Researcher: The target is a putative DUF2886 family protein from Octadecabacter antarcticus.

Target sequence: MLISVISRDVTAYIYPGAVNGAKVTWLSADGLSMTFDRGFLVGTRGFGFDMMGADISGALAGLSGTSSHSRSYDFLNGLSQIERLRFQCQTTQARRETIEIVQRSYTTTVFEERCTGESESYTNTYWQDSSGLIRQSRQWVSPGLGFIGYQLL

Starting minibinder: NELYRLLKEQYEIAQEEAKRIASSSSSSVKFFPNLGIRTVSSKEMLKMLKKEMKEMKKALEEFEKSQ

Folding the sequences together gives this model.
């Protein structure tokens, strides 16, 4: 997987380190990790203010045609306390787009997930191929880190 | 077994990408063209790939030794 931490202008390859059902944990050579559940970010380690868990049931339903849903995240803050953030979200099918990843072309449907919470608002973008796999995304991670982008190779 | 298969697949993809970048006349590689995020030098990209490929190879060898 090719990943960019957009706010830090950092780009890296990450590799699979663990599989637990639908969750795949990806590792960097530097010991950072990201866990994705069917393409949705559900965990981080080594970034600070790490995502300890996330409810993605609504986000999944959004790709199946549900127009509105909620999201929640559990973060570990700088005081080693769990901080839960909640969002109200709406997912729309924005467009179709052909993308290229490692000389392979994918016809994708692009979804935009607009989320509003008490102190944060963000829009996630997902490029889903014909098999239902998310090949590329731009996702909000945390208040301090902002967004990541990834391409699944 | 799932992890081994996925890791091997990703290692083979990384090898193909490294060959493509090394043989390209372009001095830079675009990441995330649909996000408009980054152009990175080919040399920097190869360094990142080789670093991750080293870790993937270690992990694959550990799996193979445990067989």
């Amino acid at each position: 997987m090719l990943i960019s931490v957009i706010s830090r202008d950092v780009t890296a390859y990450i590799y699979p380190g663990a599989v637990n059902g639908a969750k795949v944990t990806w590792l960097s050579a530097d010991g950072l990790s990201m866990t994705f559940d069917r393409g949705f970010l559900v965990g981080t380690r080594g970034f600070g203010f790490d995502m300890m868990g996330a409810d993605i049931s609504g986000a999944l339903a959004g790709l199946s045609g549900t127009s509105s849903h909620s999201r929640s995240y559990d973060f570990l803050n700088g005081l080693s306390q769990i901080e839960r953030l909640r969002f109200q979200c709406q997912t729309t099918q924005a467009r179709r787009e052909t993308i290229e990843i490692v000389q392979r072309s994918y016809t994708t449907t692009v979804f935009e997930e607009r989320c509003t919470g008490e102190s944060e608002s963000y829009t996630n973008t997902y490029w889903q191929d014909s098999s239902g796999l998310i090949r590329q995304s731009r996702q909000w991670v945390s208040p301090g880190l902002g967004f990541i982008g990834y391409q699944l190779l | 077994n799932e992890l081994y298969r996925l890791l091997k697949e990703q290692y083979e993809i990384a090898q193909e990408e490294a060959k493509r970048i090394a043989s390209s006349s372009s001095s830079s590689v675009k990441f995330f063209p649909n996000l408009g995020i980054r152009t990175v030098s080919s040399k920097e990209m190869l360094k990142m790939l080789k670093k991750e490929m080293k870790e993937m190879k270690k992990a694959l060898e550990e799996f193979e030794k445990s067989q």

Modeller: All structures and binding effects here are computed estimates, untested by experiment.

Researcher: The first design swaps binder Phe31 to Trp and Asn34 to Tyr. In the loop, Phe31 touches target Leu2 and Thr11, and Asn34 hydrogen-bonds to target Glu97. Is predicted binding tighter?

Modeller: No, about as tight, so the starting binder remains our template. Trp31 keeps the same partners, while Tyr34 trades Glu97 for target Thr125, Trp127 and Arg138. Binder Phe32 loses contacts, so gains and losses may cancel.

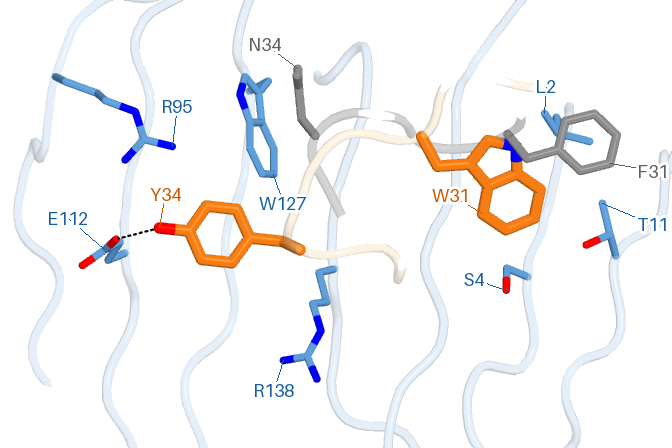
Phe31 to Trp and Asn34 to Tyr, old binder overlaid on the new pose, with old side chains gray, new ones orange, and target residues including Thr11 and Trp127 blue. Only one of the repeated predictions is pictured each time, with dashes for its possible hydrogen bonds; the text counts only contacts that most of the models share.

Researcher: Would you keep Leu35 to Asn with Leu49 to Asp? Leu35, in the loop, meets target Trp127 and Arg138; Leu49, in helix 2, meets target Tyr13.

Modeller: Drop them; predicted binding suffers greatly. No reliable pose emerges, possibly because polar groups suit these aromatic surfaces poorly.

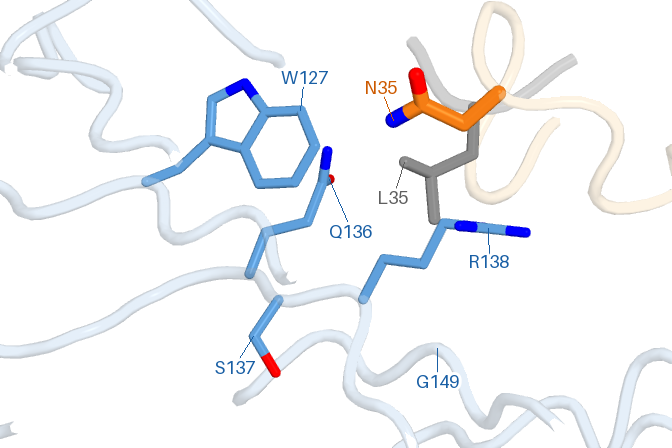
Leu35 to Asn, near target Trp127 and Arg138.

Researcher: Do Leu3 to Val and Arg20 to Ser improve affinity? In helix 1, Leu3 covers target Pro16 through Val19, and Arg20 touches target Gln103.

Modeller: No, predicted affinity drops. Val3 misses Pro16 and Ser20 hardly reaches Gln103, suggesting that shorter side chains cost packing.

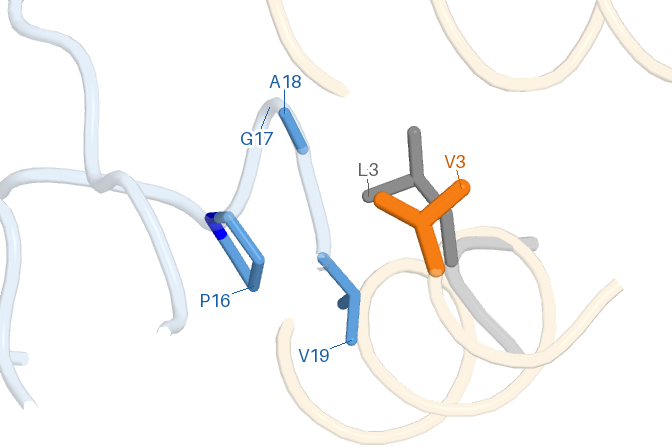
Leu3 to Val, beside target Pro16 through Val19.

Researcher: What happens with Phe31 to Pro and Gly36 to Asp? Phe31 rests against target Leu2 and Thr11; Gly36, also in the loop, has no steady partner.

Modeller: Predicted affinity rises, and both swaps enter the template. Pro31 only grazes the target and Asp36 makes no lasting contact, so contacts don't explain it. Either might stiffen the loop usefully.

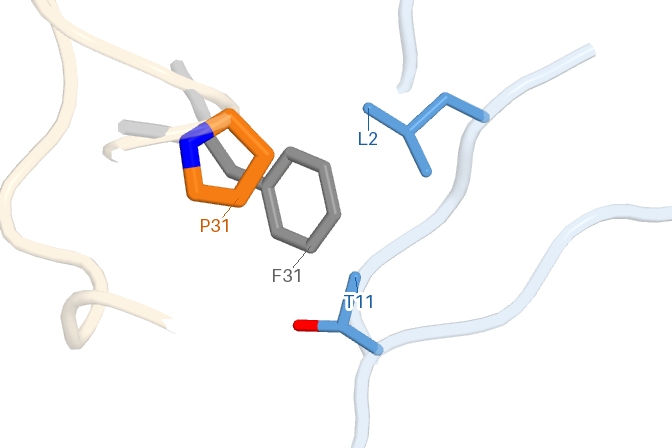
Phe31 to Pro, near target Leu2 and Thr11.

Researcher: Does the binder attach better after Phe32 to Leu and Lys51 to Glu? Phe32 spans target strand residues Leu2 through Ser4 and Gly149 through Gln151; Lys51 touches target Ala29.

Modeller: No, it is predicted to attach about as before. Leu32 retains much of that patch, apparently enough, while Glu51 loses steady contact.

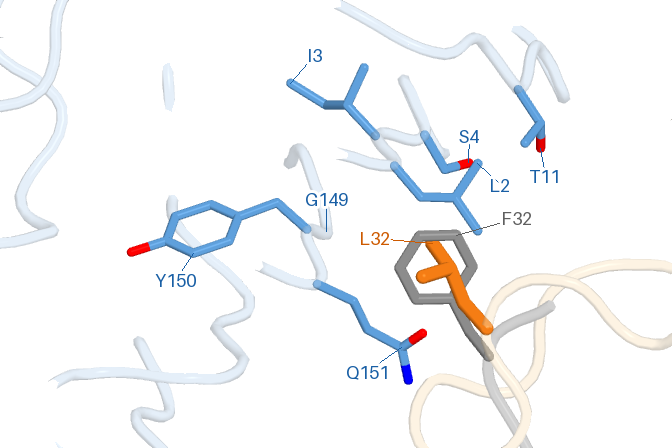
Phe32 to Leu, by target Leu2, Ser4 and Gln151.

Researcher: Do Pro31 to Leu and Met48 to Tyr tighten binding? Pro31 skims target Leu2, Thr11 and Gln151; Met48, in helix 2, leans on Thr11.

Modeller: No, modelled binding is weaker. Leu31 contacts target Thr11, while Tyr48 only brushes Thr11 and Tyr13. Losing proline's rigidity or methionine's packing could be responsible.

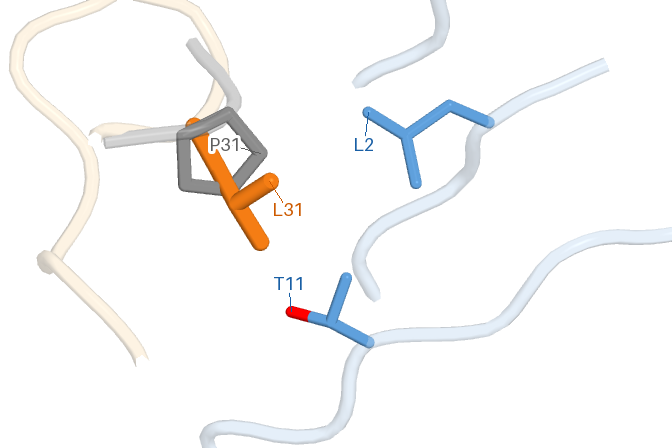
Pro31 to Leu, near target Leu2 and Thr11.

Researcher: Would you keep Met48 to Tyr alongside Leu49 to Tyr? The originals touch target Thr11 and Tyr13, respectively.

Modeller: Either way; predicted binding hardly shifts, so the template stays. Each tyrosine keeps its predecessor's partner. This tolerance hints that replacing Pro31 drove the previous loss.

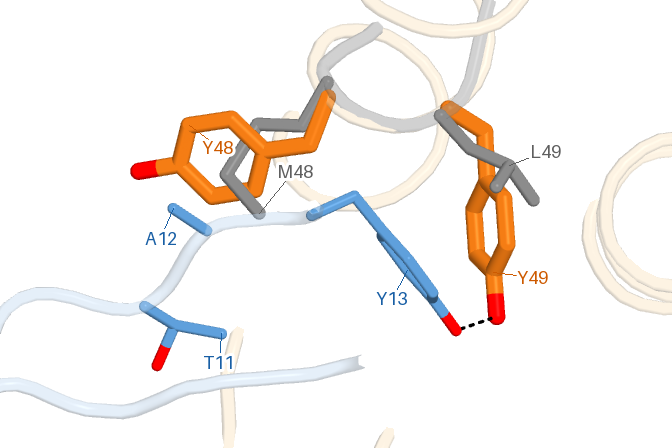
Met48 to Tyr and Leu49 to Tyr, beside target Thr11 and Tyr13.

Researcher: Do Ile13 to Leu and Glu55 to Met improve affinity? Binder Ile13 contacts target Val102 and Leu153; Glu55 contacts target Tyr15 and Ala29.

Modeller: No, computed affinity is steady. Leu13 retains Leu153, and Met55 keeps both partners, suggesting that contact needs no charge.

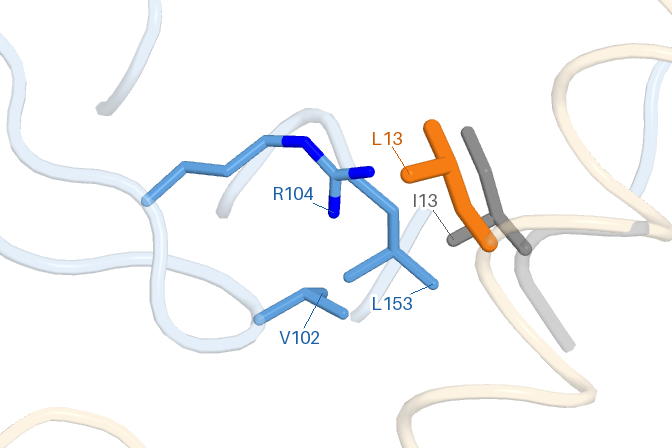
Ile13 to Leu, near target Val102 and Leu153.

Researcher: What happens with Gln10 to Ile and Asn34 to Lys? Gln10 hydrogen-bonds to the backbone of target Met1 and Leu153 and touches Pro16 and Trp26. Asn34 bonds to target Glu97 and touches Ile99.

Modeller: Predicted affinity falls sharply, leaving no trustworthy pose. Changing both polar sites may disrupt the fit, but neither swap can be singled out.

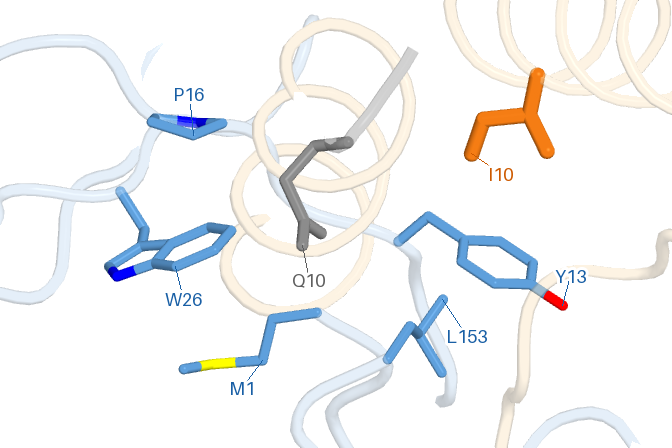
Gln10 to Ile, overlaid on the earlier pose, near target Met1, Trp26 and Leu153.

Researcher: Is binding tighter with Gln10 to Asn and Met48 to Leu? Gln10 makes those backbone bonds, and Met48 touches target Thr11.

Modeller: No, about as tight in the prediction. Asn10 loses the bonds but stays against target Pro16 and Trp26, while Leu48 shifts to target Tyr13. Those bonds seem dispensable here.

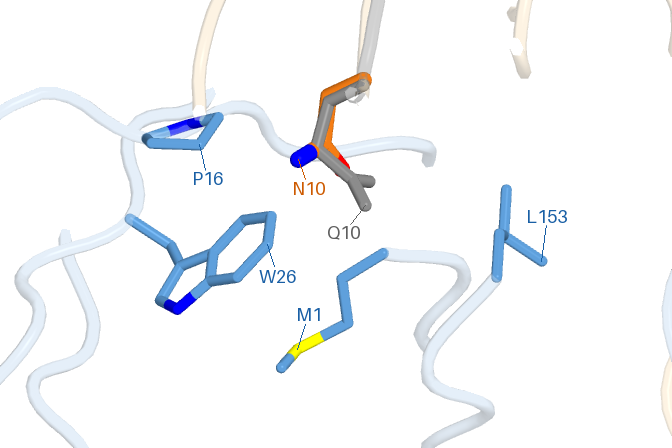
Gln10 to Asn, beside target Pro16 and Trp26.

Researcher: Would you keep Leu7 to Ile and Phe32 to Val? Leu7, in helix 1, touches target Tyr15, and Phe32 covers its strand patch.

Modeller: Drop them; expected binding suffers. Ile7 shifts to target Pro16, and Val32 retains only target Leu2 and Gln151. Valine may be too small where leucine sufficed, though Ile7 could contribute.

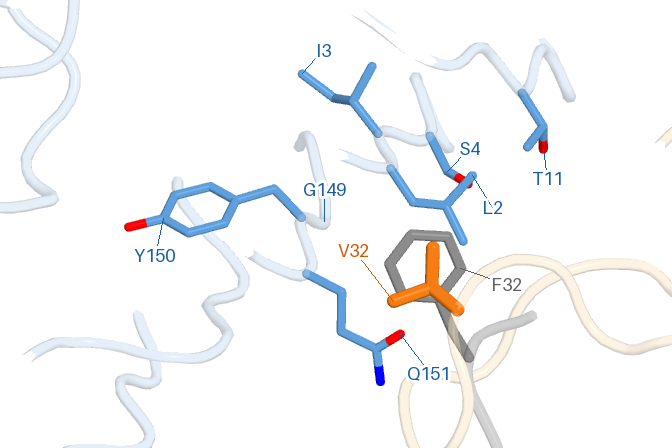
Phe32 to Val, by target Leu2, Ser4 and Gln151.

Researcher: Do Val40 to Arg and Glu52 to Ile improve affinity? Loop residue Val40 grazes target Thr11. Glu52, in helix 2, contacts target Tyr13, Tyr15, Ser28 and Ala29, hydrogen-bonding to Ala29's backbone.

Modeller: Yes, predicted affinity improves greatly, and both join the template. Arg40 forms a salt bridge with target Asp9 and hydrogen-bonds to its backbone and Thr11. Ile52 lies against target Tyr13, Ile14, Tyr15 and Ala29. Charge pairing and nonpolar packing may both help.

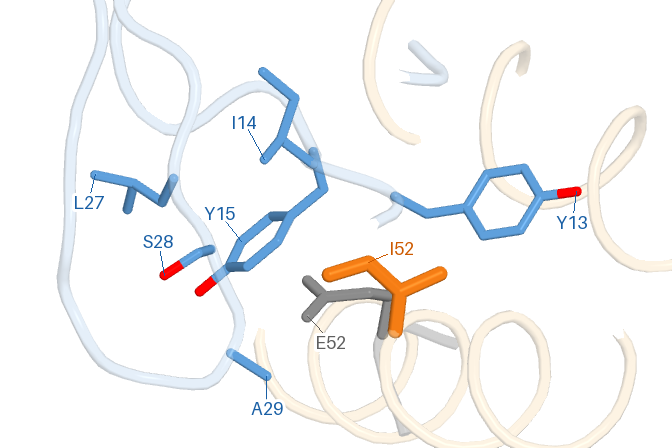
Glu52 to Ile, among target Tyr13, Ile14, Tyr15 and Ala29.

Researcher: What happens with Lys47 to Arg and Lys51 to Arg? Lys47 has no steady partner; Lys51 now touches target Ala29 and pairs with Asp30.

Modeller: Modelled affinity holds steady, and the template stands. Arg47 stays unengaged and Arg51 preserves the salt bridge, consistent with conserving charge.

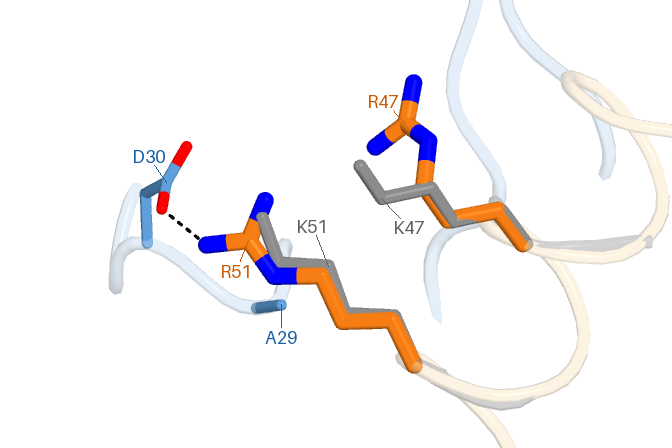
Lys47 to Arg and Lys51 to Arg, with target Ala29 and Asp30.

Researcher: Does it attach better after Glu17 to Trp and Ile52 to Leu? Glu17, in helix 1, touches target Val102; Ile52 covers target Tyr13 through Tyr15 and Ala29.

Modeller: No, it is predicted to attach far less well. Trp17 adds target Leu2, Tyr13 and Leu153, but Leu52 loses Ala29, and other helix 1 contacts rearrange. Tryptophan may crowd the interface, or leucine may fit poorly.

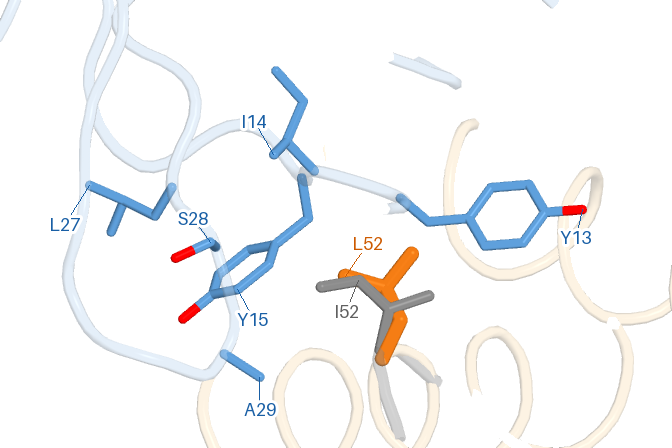
Ile52 to Leu, near target Tyr13, Tyr15 and Ala29.

Researcher: Do Leu3 to Phe and Ile13 to Arg tighten binding? Leu3 covers target Pro16 through Val19; Ile13 touches target Val102 and Leu153.

Modeller: No, predicted binding is similar. Both keep those partners, and Arg13 adds hydrogen bonds to target Tyr106 and the Ile101 and Leu153 backbones. Repulsion from nearby target Arg104 may offset them.

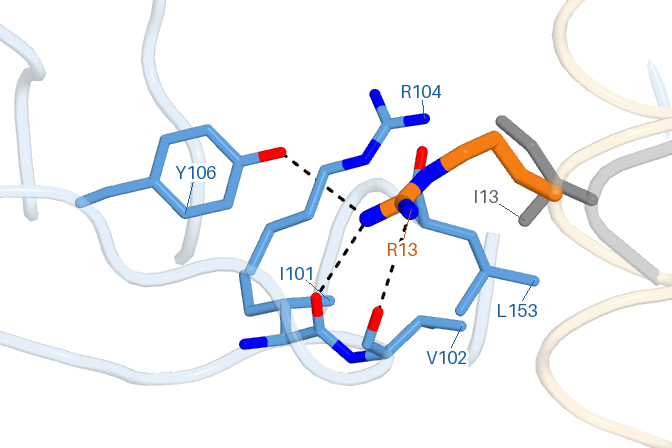
Ile13 to Arg, near target Arg104, Tyr106 and Leu153.

Researcher: Would you keep Ala14 to Met with Lys51 to Arg? Ala14, in helix 1, lacks steady contact; Lys51 meets target Ala29 and Asp30.

Modeller: Keep both; predicted binding improves. Met14 reaches target Tyr13 and Leu153, while Arg51 preserves lysine's contacts. Added nonpolar packing is a plausible reason, since Arg51 appeared earlier without a gain, though Met14 is never tried alone.

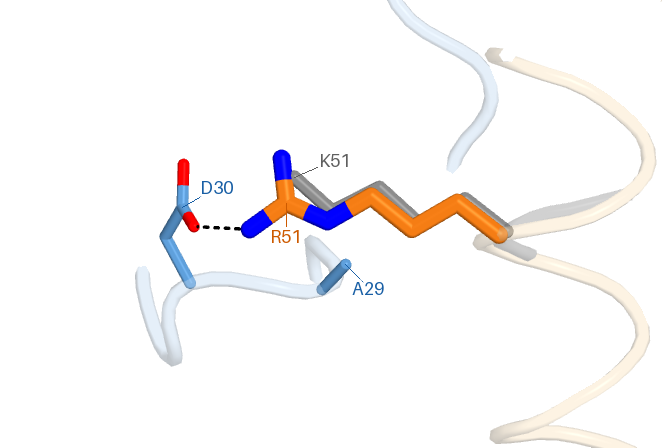
Lys51 to Arg, beside target Ala29 and Asp30.

Researcher: Which design is best overall?

Modeller: This last one, predicted to bind far better than the start, with a confidently modelled interface. It carries Met14, Pro31, Asp36, Arg40, Arg51 and Ile52.

Final sequence: NELYRLLKEQYEIMQEEAKRIASSSSSSVKPFPNLDIRTRSSKEMLKMLKRIMKEMKKALEEFEKSQ

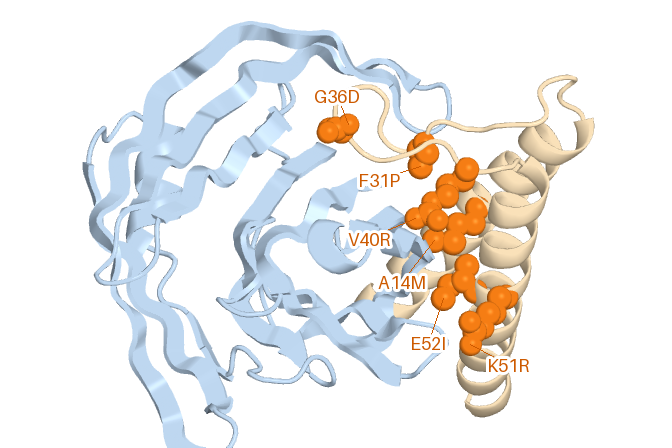
The final complex, target pale blue and binder pale orange, with changed side chains as orange spheres.

Researcher: What does this target want from a binder?

Modeller: The predictions favor nonpolar packing around target Tyr13, Tyr15 and Leu153, supplied by binder Met14, Leu49 and Ile52, and positive charges at binder 40 and 51 facing target Asp9 and Asp30. They also favor sizeable hydrophobic side chains at binder 3, 32 and 35, an amide at 10, and Pro31 with Asp36 in the loop.

They argue against valine at binder 3 or 32, Asn35 with Asp49, Ile10 with Lys34, and Trp17 with Leu52. Because the swaps come in pairs, each single-position preference remains an inference.